# Reading Substitutions in an Antibody Fv Designed Against NusA

The target is probable transcription termination protein NusA from Halococcus morrhuae.

Target sequence: MRVTLSDTALRHIALFEDVTGASAVDCLVDDDRVCFLVATGEMSDAIGPDGTTVEQVEERLDKRVSLVENADTAELFVANALAPAVVHNVTISENASTVAYAEVDRADTGVAIGRDGETIETARRLAERQFDIDDIELA

Starting Fv, with heavy (HC) and light (LC) chains each numbered sequentially: VH: EVQLVQSGAEVKKPGSSVKVSCKASGGTFSRYAIGWVRQAPGQGLEWMGGIIPDLGRADYAQKFQGRVTITADESTTTAYMELSGLTSDDTAVYYCARDYYGSGFDYWGQGTTVTVSS VL: EIVLTQSPDFQSVTPKEKVTITCRASQRIGSYLHWYQQKPDQPPKLLIKYASQSISGVPSRFSGSGSGTDFTLTINGLEAEDAGTYYCHQSYSLPWTFGPGTKVDIK

The predicted pose of the binder on its target:
Amino acid sequence: MRVTLSDTALRHIALFEDVTGASAVDCLVDDDRVCFLVATGEMSDAIGPDGTTVEQVEERLDKRVSLVENADTAELFVANALAPAVVHNVTISENASTVAYAEVDRADTGVAIGRDGETIETARRLAERQFDIDDIELA
Amino acid sequence: EVQLVQSGAEVKKPGSSVKVSCKASGGTFSRYAIGWVRQAPGQGLEWMGGIIPDLGRADYAQKFQGRVTITADESTTTAYMELSGLTSDDTAVYYCARDYYGSGFDYWGQGTTVTVSS
Amino acid sequence: EIVLTQSPDFQSVTPKEKVTITCRASQRIGSYLHWYQQKPDQPPKLLIKYASQSISGVPSRFSGSGSGTDFTLTINGLEAEDAGTYYCHQSYSLPWTFGPGTKVDIK
């Protein structure tokens, strides 16, 4: 695969897959939170009924957990990473740098940014790792 | 059935080296870590290090860094642990054990007794 | 490095009674804690993984609980074959470490 996973990320992925039955293709590990890039079509397994399965993962990791659904194209990937914000369109500009411009519903700009900017920063990190996208701008 | 079979007991002099083998059979070799855990007489368990054959990377406990080398040969499904600069404190039973990304050591070798005496 | 401590060091228990063994970690380790049984002259055997997850082929009298820093292994209805030493092991961060062990004898 095109990304390198740390030892910690690999261990968290193994635990995630054991608890949820879903597959993770990437894992971002921070001091107090973890984000899993979940294989396409497996988000409901990862979340579980009323979120109980992902809550088990949080308890076992002793960290907050967020989930992003993987996608085959950069445009859909960026939209998934900003979920649940409604994204109307994503345009990729490849000039001096590669920037994804996400047209987010005006009511959802705060959702796309997330608490303390966590959602947009997570989206940027995953997009860089998976698609070599240098930045995401909200339009 | 997964089995881990280790090489036989060894008697070594201080300052020498020992190399213990661990032959895996009955399962997937390359994706599972082989860890090395030792136990001095009457003492507890001590993790020395391990290797994931697919990645070719070994990790070592700091206490053993510089003295231990862990390798794997995928063609023979065998892992090796070599410990150099032996002292009487290295007298122990040495186990290999299989792990999947920190899920616990589910299969263990029979142990290899290494005795270091002058 | 993460230090694991166990309590008690030793327990002598009448058959059919409940055995409780605790393991404490020097920092939070989530549920990255595993339990092993070791009988004399044998390698350890995995009993419980990820603090509370059962292992196929292990009798149901063995259960685990806890997360974070405090963990418990319970043997509900001790049998003679359960005599041995029990170790906890953390796989949260390298180097991996084991607790010092709890010896369980049959009265």

Every structure and binding change here is a computed prediction, unconfirmed by measurement.

## Mutant 1

Q: With isoleucine in place of HC Asp54 and phenylalanine in place of LC Tyr92, where does the mutant land relative to the starting design?

A: Below it in predicted binding. HC Asp54, in CDR-H2, has no stable partner, while LC Tyr92, in CDR-L3, hydrogen-bonds through its backbone to NusA Arg11. Phenylalanine could keep that bond, but the mutant cannot be placed reliably on the target, so the cause is unclear.

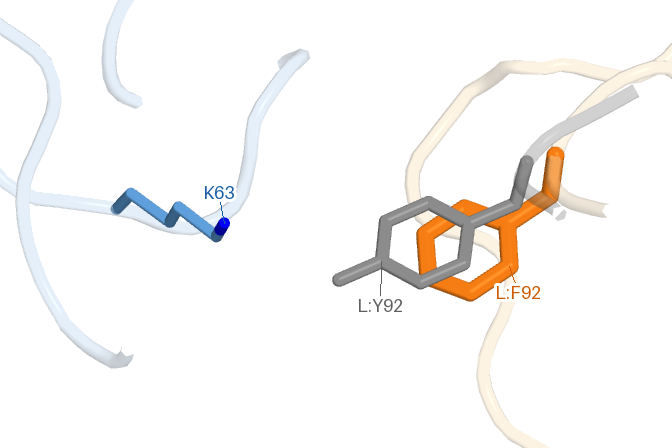
Phenylalanine (orange) in place of LC Tyr92 (gray), with NusA Lys63 (blue). The close-ups each come from a single predicted structure, whose polar contacts are dashed; some don't hold up in repeat predictions, and the text doesn't count them.

## Mutant 2

Q: Does isoleucine in place of HC Asp54, with tryptophan in place of LC Tyr50, damage binding?

A: It does; predicted binding suffers. LC Tyr50, in CDR-L2, rests against Leu15 and Asp18 on a NusA helix. A larger ring may fit poorly there, but the modelled complex is uncertain and neither substitution is tested alone.

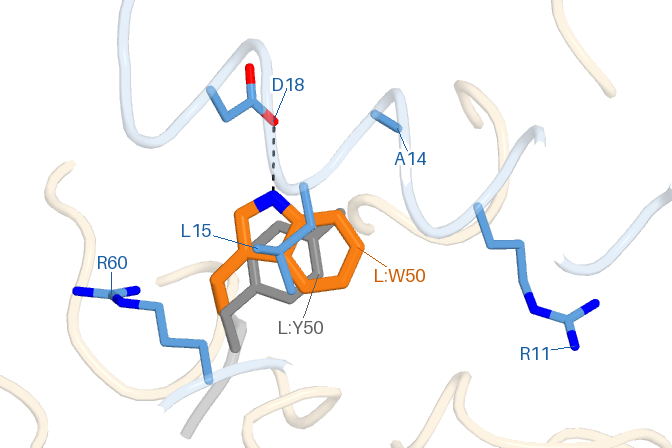
Tryptophan in place of LC Tyr50, with NusA Arg11, Ala14, Leu15, Asp18 and Arg60.

## Mutant 3

Q: Arginine in place of HC Asp59, glutamate in place of LC Ser93 and tyrosine in place of LC Trp96: keep or toss?

A: Keep; predicted binding improves greatly. In CDR-H2, HC Asp59 holds a negative charge near NusA Asp7, whereas arginine lies against that residue and forms a salt bridge. In CDR-L3, LC Tyr96 packs against NusA Arg11, which tryptophan only grazes; LC Glu93, like serine, hardly reaches it.

Elsewhere, HC Arg57 gains a hydrogen bond to the backbone of NusA Leu5, and HC Tyr101 stops packing against NusA Arg11. Turning repulsion into attraction plausibly helps, but the three substitutions share the credit and all carry forward.

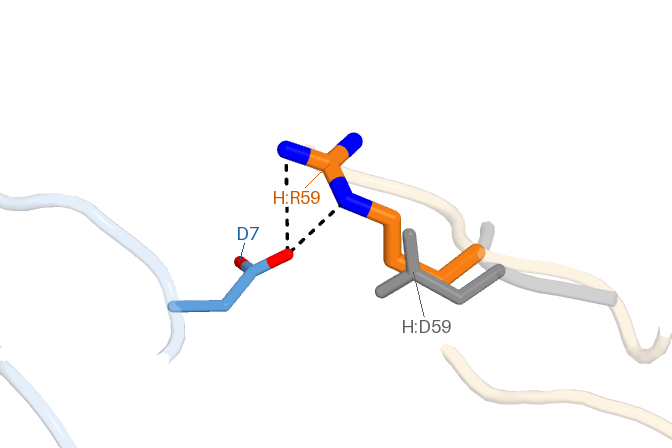
Arginine in place of HC Asp59, with NusA Asp7.

## Mutant 4

Q: Would a mutant with isoleucine in place of HC Asp54 and aspartate in place of HC Arg59 bind less well than the best design so far?

A: Yes, far less well by prediction. No dependable binding arrangement emerges. Aspartate cannot keep arginine's salt bridge to NusA Asp7 and probably restores the repulsion, although the accompanying isoleucine prevents a clean attribution.

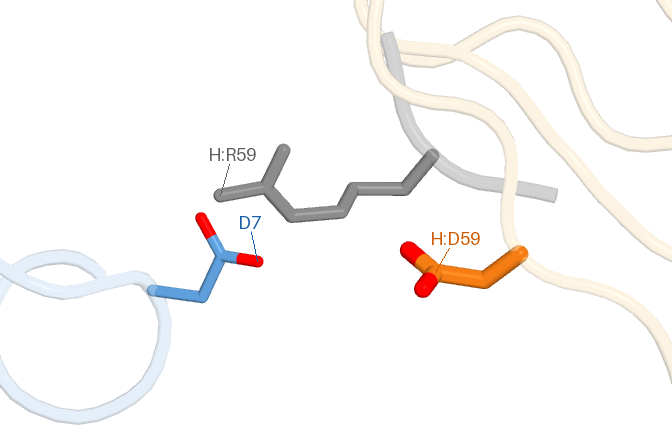
Aspartate in place of HC Arg59, with NusA Asp7.

## Mutant 5

Q: True or false: with threonine in place of LC Leu94, the Fv binds less tightly than the best design so far?

A: True, it is predicted to bind less tightly. This CDR-L3 leucine leans on NusA Asp7. The smaller, more polar threonine gives up that contact and merely brushes NusA Arg11, and HC Arg59 also loses its packing against NusA Asp7. In this design, leucine may help seat the aspartate.

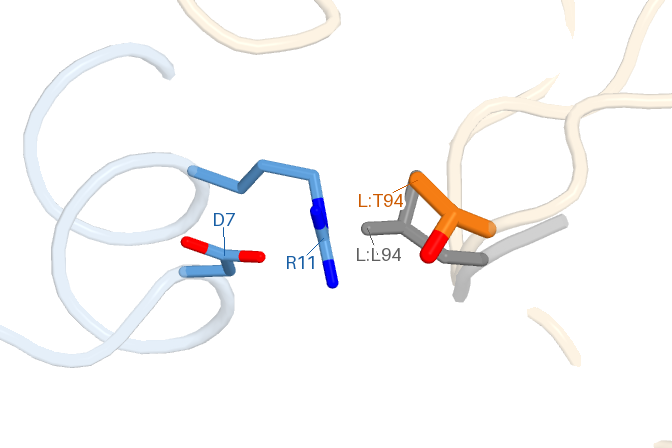
Threonine in place of LC Leu94, with NusA Asp7 and Arg11.

## Mutant 6

Q: With tyrosine in place of HC Gly50 and lysine in place of LC Gln53, where does the mutant land relative to the best design so far?

A: Above it in predicted binding, so both carry forward. HC Gly50, in CDR-H2, makes no lasting contact, but tyrosine is long enough to hydrogen-bond with NusA Asp7. In CDR-L2, lysine turns glutamine's hydrogen bond with NusA Asp18 into a salt bridge and still lies against NusA Arg60.

HC Tyr100 also gains a hydrogen bond to NusA Glu17, while HC Tyr101 loses its packing against NusA Ala14. Both new side chains suit acidic partners, and this mutant cannot separate their effects.

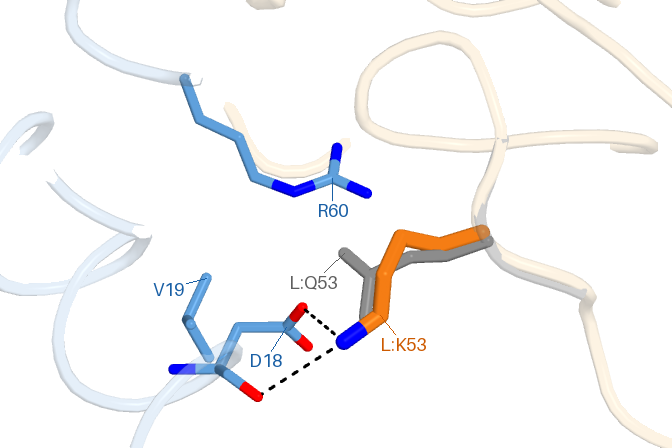
Lysine in place of LC Gln53, with NusA Asp18, Val19 and Arg60.

## Mutant 7

Q: Does asparagine in place of HC Ala33 damage binding?

A: It doesn't; predicted binding is stable. Neither side chain at this CDR-H1 position engages NusA consistently, so the added amide apparently has nothing to offer. Alanine stays.

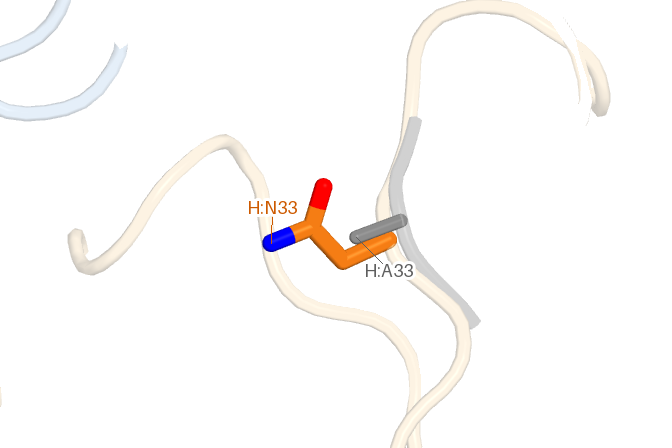
Asparagine in place of HC Ala33, with no NusA residue close enough to draw.

## Mutant 8

Q: Tryptophan in place of LC Ser31: keep or toss?

A: Toss; predicted binding worsens sharply. This CDR-L1 serine nestles against NusA Arg60, and their backbones share a hydrogen bond. Tryptophan keeps the packing but loses the bond. Also gone are the salt bridge from LC Arg28 to NusA Asp62 and the hydrogen bonds from LC Tyr32 to the NusA Arg11 backbone and from HC Tyr50 to NusA Asp7.

HC Arg31 picks up contacts with NusA Met1, Glu17 and Ala24, which do not compensate. Such widespread changes suggest that the bulky ring shifts the whole Fv.

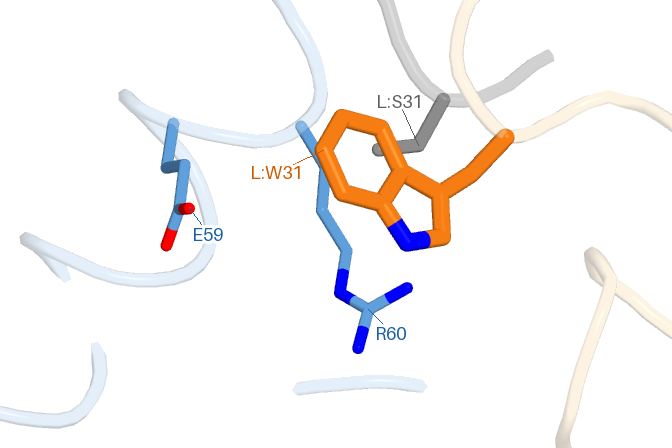
Tryptophan in place of LC Ser31, with NusA Glu59 and Arg60.

## Mutant 9

Q: Would a mutant with glutamine in place of both LC Lys53 and LC His89 bind less well than the best design so far?

A: No, about as well by prediction, and neither substitution is adopted. LC Gln53 trades the salt bridge with NusA Asp18 for a hydrogen bond, which may be enough. Its packing against NusA Arg60 disappears, as do the LC Ser52 hydrogen bond to that arginine and LC Tyr32 packing against NusA Arg11. LC position 89, in CDR-L3, has no regular target contact either way.

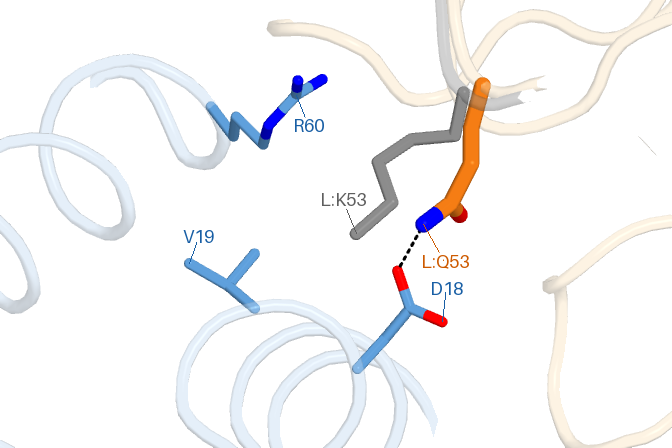
Glutamine in place of LC Lys53, with NusA Asp18, Val19 and Arg60.

## Mutant 10

Q: True or false: with aspartate in place of LC Ser52, the Fv binds less tightly than the best design so far?

A: False; it is predicted to bind slightly more tightly, and aspartate carries forward. The CDR-L2 serine's hydrogen bond to NusA Arg60 becomes a salt bridge. Neighbouring LC Lys53 now packs against NusA Asp18 but also sits near the positive charge of NusA Arg60, which may limit the gain.

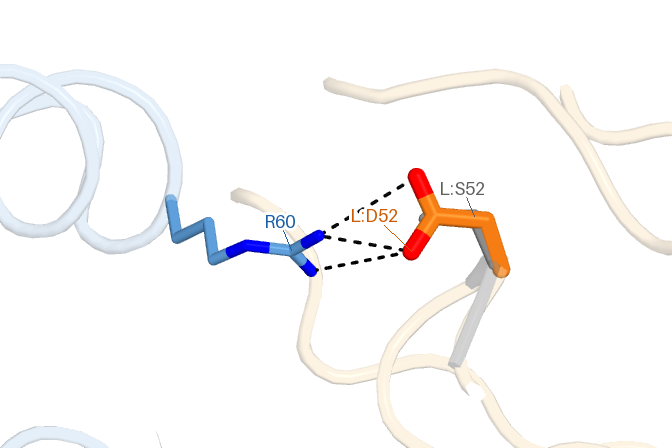
Aspartate in place of LC Ser52, with NusA Arg60.

## Mutant 11

Q: With asparagine in place of HC Ala33, isoleucine in place of HC Asp54 and glutamine in place of LC His89, where does the mutant land?

A: On par in predicted binding with the best design so far, which stays. None of these positions holds onto NusA before or after, though HC Tyr100 loses its hydrogen bond to NusA Glu17. Tolerance of isoleucine here hints that its companions caused the declines in mutants 1, 2 and 4.

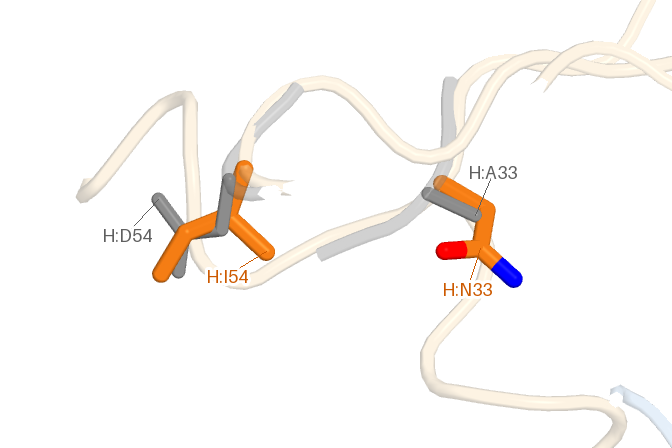
Asparagine in place of HC Ala33 and isoleucine in place of HC Asp54, with no NusA residue close enough to draw.

## Mutant 12

Q: Does tyrosine in place of HC Gly27, with threonine in place of HC Ala58, damage binding?

A: It doesn't; computed binding holds steady, and neither is retained. These CDR-H1 and CDR-H2 positions find no lasting target partner even with larger side chains. The bond between HC Tyr100 and NusA Glu17 again disappears, suggesting that it matters little.

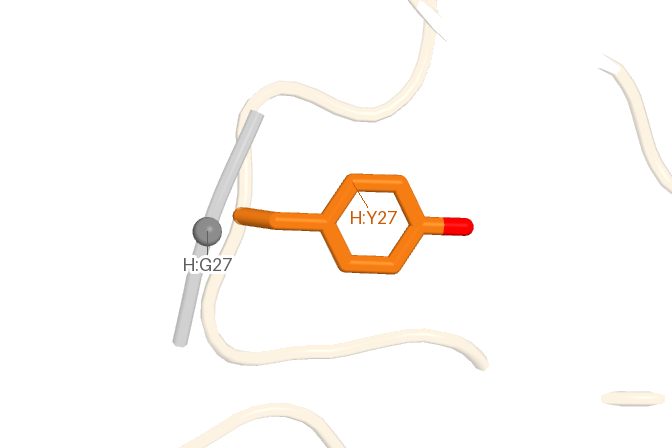
Tyrosine in place of HC Gly27, with no NusA residue close enough to draw.

## Mutant 13

Q: Threonine in place of HC Ser30 and glutamine in place of LC Lys53: keep or toss?

A: Either; predicted binding is about unchanged, so the best design so far stands. HC position 30, in CDR-H1, remains without a stable partner. Glutamine replaces lysine's packing and salt bridge at NusA Asp18 with a hydrogen bond, but also removes a positive charge beside NusA Arg60. The effects may cancel.

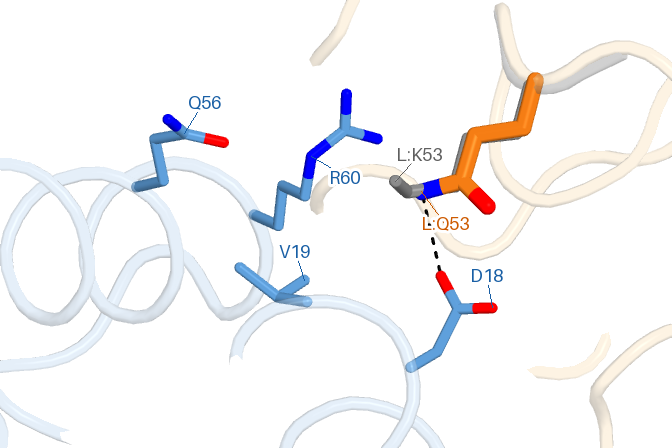
Glutamine in place of LC Lys53, with NusA Asp18, Val19, Gln56 and Arg60.

## Mutant 14

Q: Would a mutant with asparagine in place of HC Ala33 and threonine in place of LC Leu94 bind less well than the best design so far?

A: No, it is expected to bind about as well, and neither substitution carries forward. HC position 33 stays unengaged, and threonine again exchanges packing against NusA Asp7 for a glancing contact with NusA Arg11. This time, hydrogen bonds appear from HC Tyr50 to NusA Arg11 and from LC Tyr32 to the NusA His12 backbone. They may offset the loss seen in mutant 5, so leucine's value seems to depend on its surroundings.

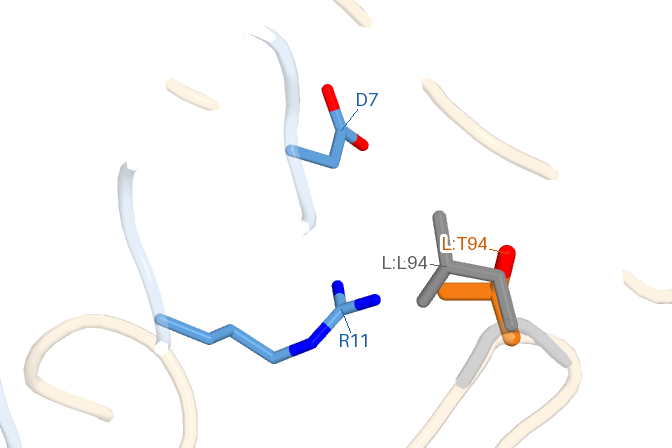
Threonine in place of LC Leu94, with NusA Asp7 and Arg11.

## What NusA wants from a binder

The overall best is mutant 10, predicted to bind far better than the start through a confidently modelled interface. Its new residues are HC Tyr50 and Arg59, and LC Asp52, Lys53, Glu93 and Tyr96.

Final sequence: VH: EVQLVQSGAEVKKPGSSVKVSCKASGGTFSRYAIGWVRQAPGQGLEWMGYIIPDLGRARYAQKFQGRVTITADESTTTAYMELSGLTSDDTAVYYCARDYYGSGFDYWGQGTTVTVSS VL: EIVLTQSPDFQSVTPKEKVTITCRASQRIGSYLHWYQQKPDQPPKLLIKYADKSISGVPSRFSGSGSGTDFTLTINGLEAEDAGTYYCHQSYELPYTFGPGTKVDIK

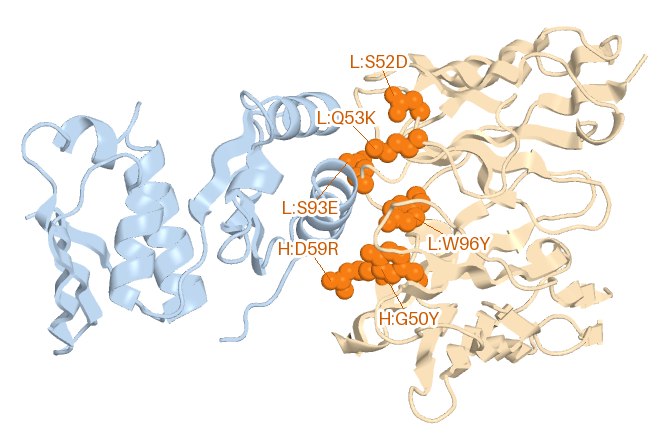
The final complex, with NusA pale blue, the Fv pale orange and side chains that differ from the start as orange spheres.

The predictions favor surrounding NusA Asp7 with positive charges and hydrogen-bond donors: HC Arg57, Arg59 and Tyr50, with LC Leu94 alongside. Along the target helix from Leu10 to Asp18, they favor aromatic packing from HC Tyr100 and Tyr101 and LC Tyr32, Tyr50 and Tyr96. NusA Arg60 suits a small LC Ser31 and an acidic LC Asp52, while LC Arg28 pairs with NusA Asp62. Either lysine or glutamine at LC position 53 serves NusA Asp18.

The predictions argue against tryptophan at LC position 31 and, less cleanly, against aspartate at HC position 59, tryptophan at LC position 50 and phenylalanine at LC position 92. Substitutions that never reach the target bring no predicted gain by themselves.